The target is a winged helix-turn-helix transcriptional regulator from Bacteroidota, and the sequence shown may be just one domain of it: MSDEKNTYCKCLYYSANALARIITKIAEEEFVVVNLAPSYAFVVMTVNKRPGLLAGELAEIMMLTPSTVTRLLEKLENQQLVKRHTEGRITMIYPTPKSVEINQEIQAAWFKLYTRYTDILGKEFAQQLTEDIFISAVKLDTK
The binder is a 69-residue minibinder, and this is the design that every later change built on: MTLREAFEAYLEAVKNGNFRKALDIAYDVMKEADGYKDKDASSFFTGSQFGDEDAYEAAERYFRKLLAR

Co-folded model of the target and the binder:
């Protein structure tokens, strides 16, 4: 009677948040070997891909708030995984030898995460779903 | 499809500009080989997600590594 698991299945808000919680749990499981939560690991990978990017650019790439990015960078810098360099009024973010060393492990964890959910959903469905979710986020975030 | 056949199909797809086919072939080989920890395989995966052309070079290195065994 009250056990209706799919009560809100037609609600985009509910379904998107349910998926986010589920995929986050899966990602956390795959990233255990890196000893870095997925959100921090993706920041490290982004900094390795674009040494010298600004915190504002990182926020745009990651689709995160500036305050969230600041908090992530502070923790990563305390762990010596990123290095901030200030030149005038501009702060640039660089990888460190430690972050370069673990970046390959992060990439491997991402690959394994991707393989895991594509095996469950089917590769074509997962690819289309990912595209649709991203496009929807961009459209709904019209600033 | 054998590994050599997959590599030949990969190279033909790249030569013909069928980049989606090339990526699918390489991805399936790497997934089946459980190659996610290999540096070239992980570089291929991430490069393909970013849309980097360097992904094809990493894939070719991975194929040649497997065939050399």
């Amino acid at each position: 009677m009250s056990d209706e698991k799919n009560t809100y299945c037609k609600c985009l808000y509910y379904s998107a948040n349910a998926l986010a919680r589920i995929i986050t749990k899966i990602a956390e499981e795959e990233f255990v070997v890196v000893n870095l939560a997925p959100s921090y690991a993706f920041v490290v990978m982004t900094v390795n891909k674009r040494p010298g990017l600004l915190a504002g650019e990182l926020a745009e790439i990651m689709m995160l708030t500036p305050s969230t990015v600041t908090r992530l960078l502070e923790k990563l810098e305390n762990q010596q995984l990123v290095k901030r360099h200030t030149e005038g009024r501009i702060t640039m973010i660089y990888p460190t030898p430690k972050s370069v060393e673990i970046n390959q492990e992060i990439q491997a964890a991402w690959f394994k995460l991707y393989t895991r959910y594509t095996d469950i959903l089917g590769k074509e469905f997962a690819q289309q779903l990912t595209e649709d979710i991203f496009i929807s986020a961009v459209k709904l975030d019209t600033k | 499809m054998t590994l050599r056949e997959a590599f030949e199909a990969y190279l033909e797809a790249v030569k013909n500009g069928n980049f989606r086919k090339a990526l699918d072939i390489a991805y399936d080989v790497m997934k089946e080989a459980d190659g996610y920890k290999d540096k070239d395989a992980s570089s291929f995966f991430t490069g393909s997600q970013f849309g980097d052309e360097d992904a094809y070079e990493a894939a070719e290195r991975y194929f040649r590594k497997l065939l050399a065994r």

The site lay on helices of the target. At its centre was an aromatic patch, W110, F111 and Y114. M45 and K49 sat beside W110, Q104, Q107 and A108 formed a more polar stretch, and T115, D119, K123 and Q127 continued the surface with charge and hydrogen-bonding groups. The starting binder met this site with its helices 2 and 3 and the loop between them. On helix 2, binder residues D24 and D28 formed salt bridges with target K123, K31 paired with target D119, and Y27 and M30 packed on the aromatic patch. On helix 3, F45 packed on all three target aromatics, while S42, T46, Q49 and F50 lined up around it. Y36 sat in the loop, against target F111 and K112.

Everything below, structures and outcomes alike, was computed by a structure prediction model; nothing has been tested at the bench. Each mutant was compared with the running best, which changed only when a mutant was predicted to be better.

When Y36Q and F45E were applied together, contact with the target was predicted to weaken greatly. Y36 had packed on target F111 and K112, and F45 on W110, F111 and Y114. The model found no dependable placement for the mutant, so its new contacts can't be read. A likely reason is that F45E put a negative charge where an aromatic ring had met other rings, though the two edits can't be separated. The starting design remained the running best.

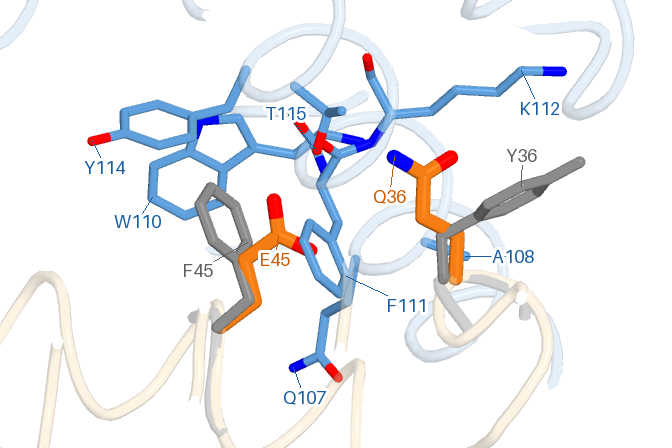
Close-up of the binder edits Y36Q and F45E near target residues W110, F111, K112 and Y114, with the old side chains in gray, the new ones in orange and the target in blue. Here and below, any dashes link polar atoms that lie close in one sampled model; the text goes by what most predictions agree on, which may be fewer bonds.

For the S42H, S43N, F45V variant, we'd expect binding to be far weaker than the running best's. S42 had packed on target Q107, S43 had only grazed it, and F45 had covered the aromatic patch. Again the predicted pose was too uncertain to show what replaced these contacts. Valine is smaller than phenylalanine and has no ring, which may have cost contact at position 45, but three edits arrived at once. The running best stood.

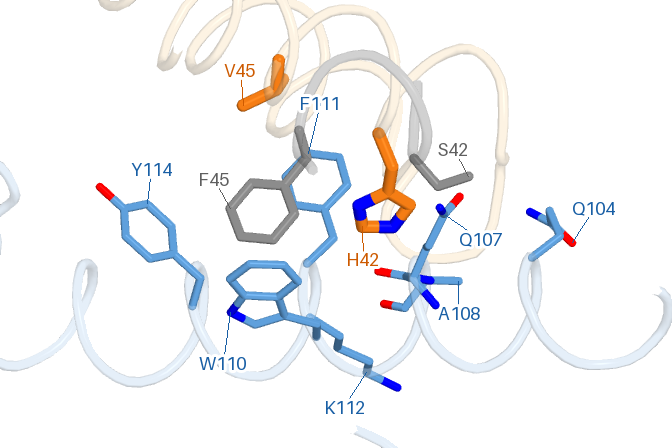
Close-up of the binder edits S42H and F45V, with target residues Q107, W110, F111 and Y114 among those drawn.

Basically, D24N with F50M pushed predicted binding upward, by a plain margin. D24 had made a salt bridge with target K123. N24 gave that up, but packed on K123, bonded to it through its own backbone, and gained a hydrogen bond to target Q127. M50 kept the packing on K49 and W110 that F50 had made. Perhaps uncharged, polar asparagine suited this mixed polar spot, with D28 still there to answer K123's charge. The mutant became the running best, with credit shared between its edits.

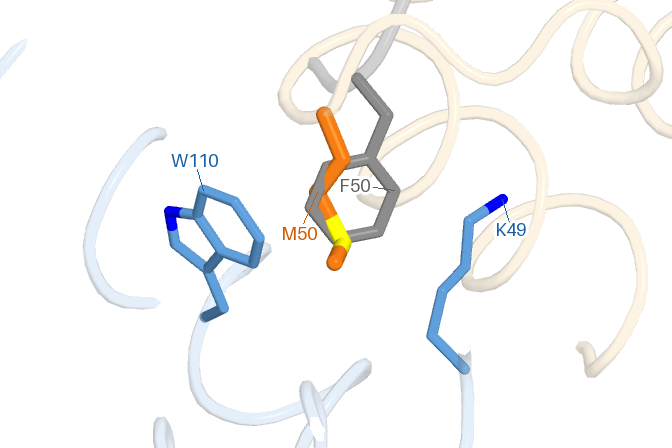
Close-up of the binder edit F50M beside target residues K49 and W110.

Re: F45Y and T46F on this binder, the prediction was that it would bind the target much more loosely. F45 had packed on the three target aromatics, while T46 had packed on M45, Q107 and W110 and hydrogen-bonded to Q107. No trustworthy pose emerged for the mutant. One inference is crowding, since both edits added bulk, and phenylalanine is far larger than threonine. The running best was kept.

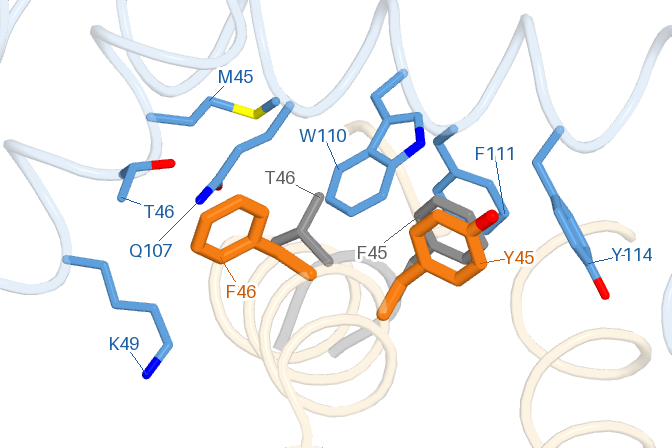
Close-up of the binder edits F45Y and T46F, with target residues M45, Q107, W110, F111 and Y114 among those drawn.

With R20M, N24S and Y36G in place, the binder was predicted to roughly match the running best. M20 packed on target Q127, which R20 had only brushed. S24 kept one hydrogen bond to K123 but lost the link to Q127, and G36, with no side chain, gave up nearly all of the tyrosine's contact with F111 and K112. Gains and losses may have offset one another. The mutant was not carried forward.

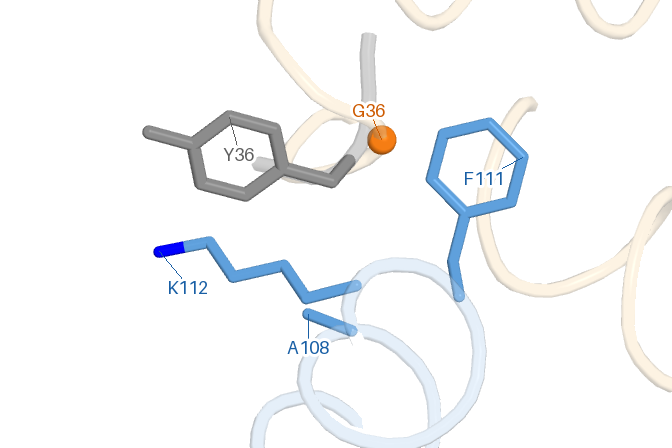
Close-up of the binder edit Y36G near target residues A108, F111 and K112.

When A33E and T46A were applied, contact with the target was predicted to strengthen plainly. Position 33 had no steady contact with the target before or after. A46 still packed on target Q107 and W110, but lost threonine's packing on M45 and its hydrogen bond to Q107. The contact list therefore doesn't explain the gain; a smaller side chain may simply have fitted more easily here. This mutant became the running best.

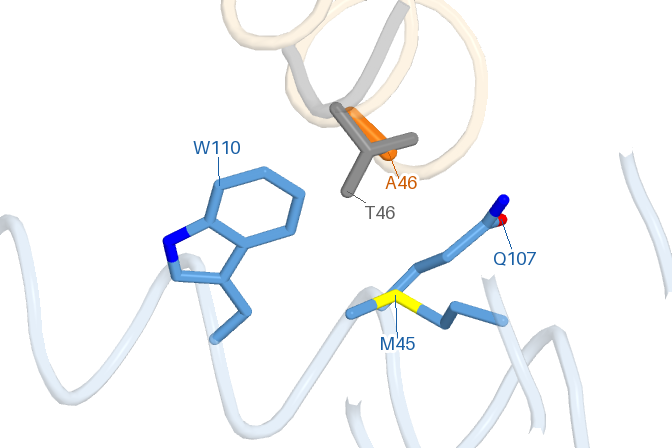
Close-up of the binder edit T46A near target residues M45, Q107 and W110.

For the S42V, A68S variant, we'd expect binding to be stronger than the running best's. S42 had packed on target Q107 alone, whereas V42 packed on both Q107 and A108. Position 68, on helix 4, touched nothing on the target in either form. A reasonable inference is that valine's larger nonpolar surface suited A108. The mutant was taken forward as the running best.

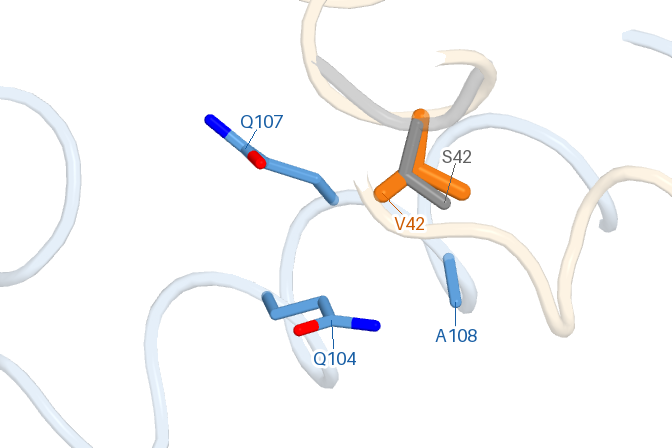
Close-up of the binder edit S42V near target residues Q104, Q107 and A108.

Basically, A6S, Y10F and S43A together pushed predicted binding nowhere much. Positions 6 and 10 lie on helix 1, away from the target, and residue 43 only skimmed target Q107 whether it was serine or alanine. With so little contact at stake, a near-tie is unsurprising. The running best was unchanged.

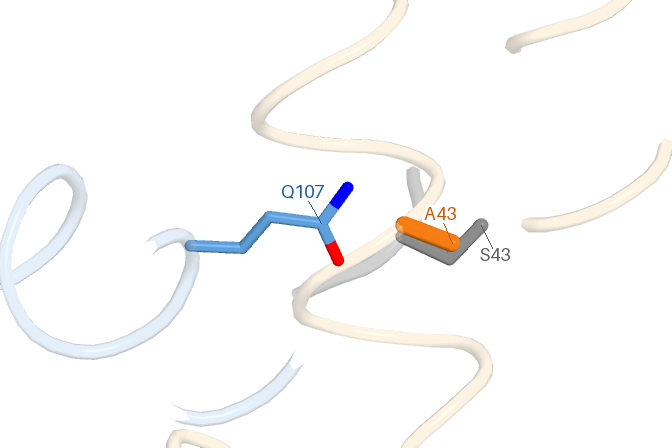
Close-up of the binder edit S43A near target residue Q107.

Re: D28Y and M50N on this binder, the prediction was again much looser binding. D28 had held a salt bridge with target K123, and Y28 made no steady contact. M50 had packed on K49 and W110, but N50 kept only K49. Tyrosine carries no charge to pair with lysine, and asparagine is a poor nonpolar partner for tryptophan, so either edit could have contributed. The mutant was dropped.

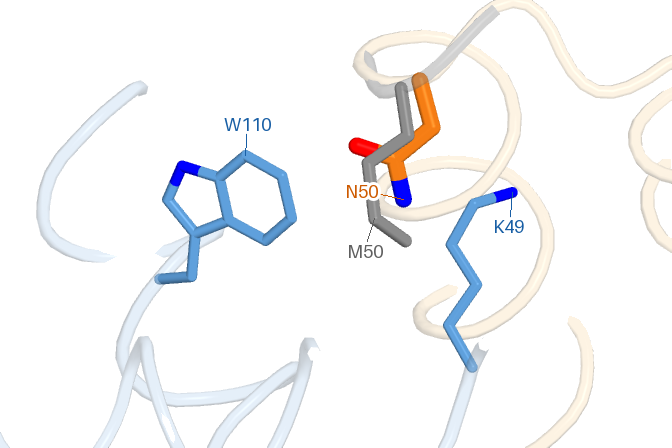
Close-up of the binder edit M50N beside target residues K49 and W110.

With F7A, L23A and A59G in place, the binder was predicted to outperform the running best by a plain margin. None of the three positions touched the target before or after. The one change at the interface was that M50 now also packed on target M45. That is too little to explain the gain, which may have come from within the binder itself. This mutant became the running best.

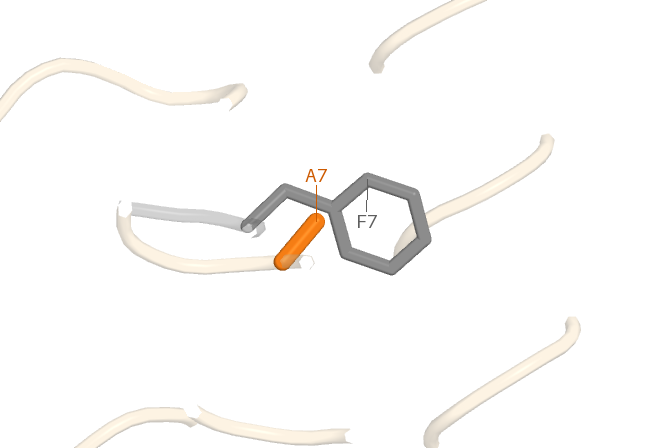
Close-up of the binder edit F7A, with no target residue near enough to be drawn.

When Y36F, S43A and F45R were applied, contact with the target was predicted to weaken greatly. Y36 had packed on target K112, S43 had scarcely met Q107, and F45 had covered W110, F111 and Y114. The model gave no reliable pose for the replacements. Arginine's positive charge was probably a poor substitute for a ring on the aromatic patch, although the edits weren't tested apart. The running best survived.

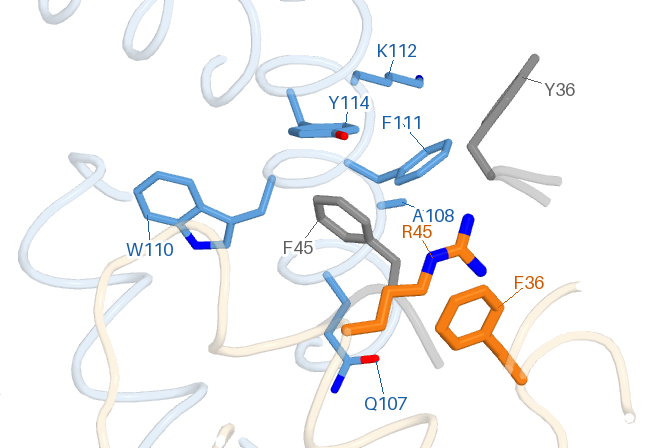
Close-up of the binder edits Y36F and F45R, with target residues W110, F111, K112 and Y114 among those drawn.

For the D28E, V42I variant, we'd expect binding to be weaker than the running best's. Yet E28 kept the salt bridge with target K123, and I42 kept the packing on Q107 and A108. Only M50's contact with target M45 disappeared. Both new side chains were slightly longer or bulkier, which may have mattered, but the contacts don't settle it. The mutant was set aside.

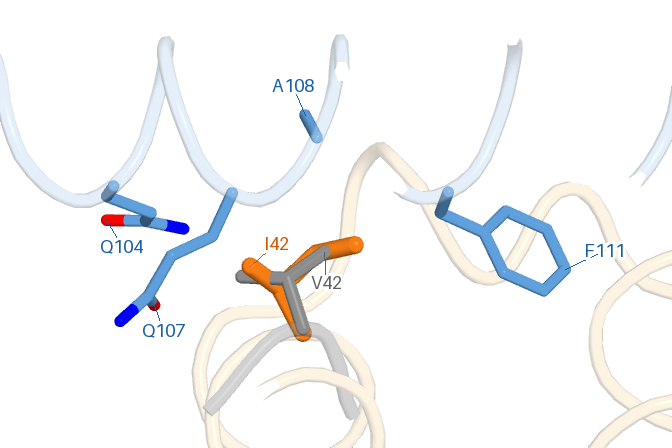
Close-up of the binder edit V42I near target residues Q104, Q107, A108 and F111.

Basically, V42A with F45H pushed predicted binding sharply downward. A42 still packed on target Q107 and A108, and H45 still packed on W110, F111 and Y114. Elsewhere, N24 lost its packing on K123 and its hydrogen bond to Q127. Histidine is aromatic but more polar than phenylalanine, so it may have suited the patch less well. The running best held.

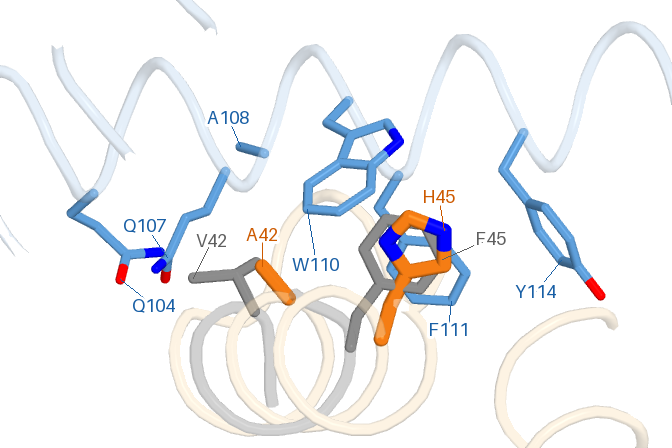
Close-up of the binder edits V42A and F45H, with target residues Q107, A108, W110, F111 and Y114 among those drawn.

Re: V42I and Q49R on this binder, the prediction was far looser binding. I42 packed on Q107 and A108 as valine had, and reached Q104 as well. R49 kept glutamine's packing on W110 and Y114. N24's hydrogen bond to Q127 and M50's packing on M45 were lost. These modest shifts don't account for so large a drop, and neither edit can be singled out. The mutant was not kept.

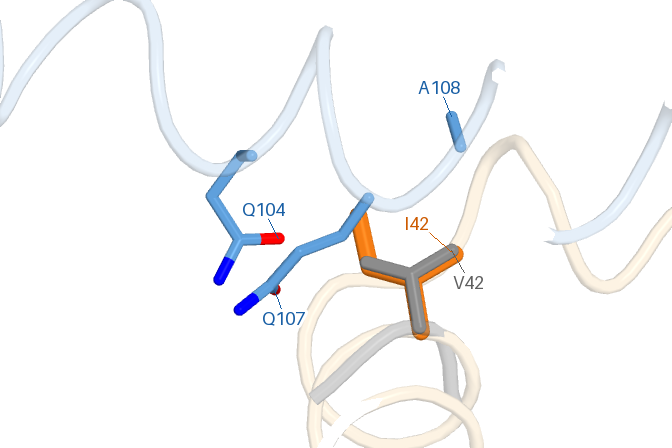
Close-up of the binder edit V42I near target residues Q104, Q107 and A108.

With Y36E and F45M in place, the binder was predicted to underperform the running best badly. E36 packed on target F111 and K112, where Y36 had packed on K112 alone. M45, though, packed on F111 and Y114 but no longer on W110. Methionine is nonpolar but has no ring, which may be why it covered the patch less fully. The running best stayed in place.

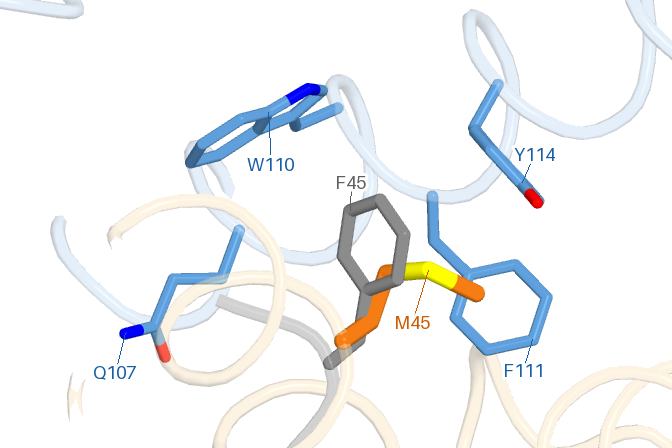
Close-up of the binder edit F45M near target residues Q107, W110, F111 and Y114.

When N24K and Y27L were applied, contact with the target was predicted to weaken greatly. N24 had bonded to K123 through its backbone, packed on it, and hydrogen-bonded to Q127; K24 instead sat near K123 with the same positive charge. Y27 had packed on target Y114, which L27 hardly met. Repulsion between the lysines and the loss of a ring are both plausible causes. The mutant was rejected.

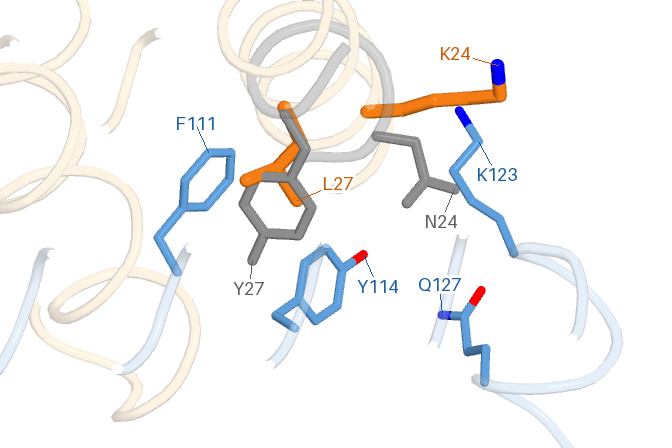
Close-up of the binder edits N24K and Y27L near target residues F111, Y114, K123 and Q127.

The overall best was therefore the F7A, L23A, A59G mutant, which also carried D24N, F50M, A33E, T46A, S42V and A68S. It was predicted to bind far better than the starting design: MTLREAAEAYLEAVKNGNFRKAANIAYDVMKEEDGYKDKDAVSFFAGSQMGDEDAYEAGERYFRKLLSR

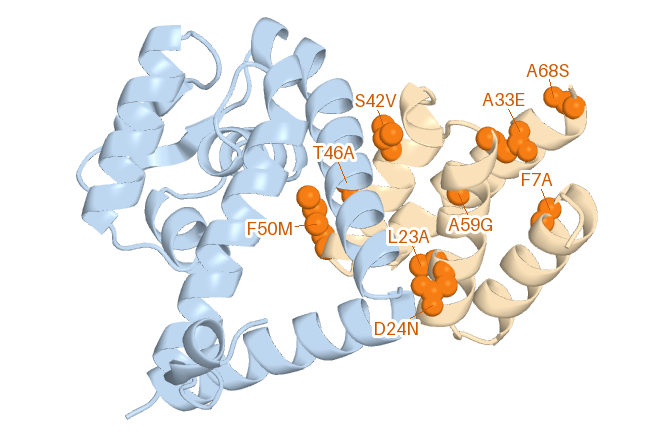
The whole final complex, with the target in pale blue, the binder in pale orange, and the side chains that differ from the start shown as orange spheres.

The predictions favor a binder that gives this target a ring at position 45, over W110, F111 and Y114. Glutamate, valine, tyrosine, arginine, histidine and methionine all appeared there in mutants that fell far behind, so phenylalanine looks hard to replace, although every one of those mutants carried other edits too. Around it, small alanine at 46 and nonpolar methionine at 50 were each part of a gain, while phenylalanine at 46 and asparagine at 50 were each part of a large loss. Valine at 42 looked best against Q107 and A108; isoleucine came with losses twice, and alanine once.

Near K123, the favored pattern was an acid at 28, preferably aspartate, beside a polar, uncharged residue at 24. A lysine at 24 is best avoided. Tyrosine at 27 seems worth keeping for Y114, and glutamine at 49 for W110 and Y114, though each was tested only once, and in company. Position 36 looked more forgiving, since glycine there was part of a near-tie. Finally, some gains came with edits that never touched the target, so the contacts alone don't tell the whole story.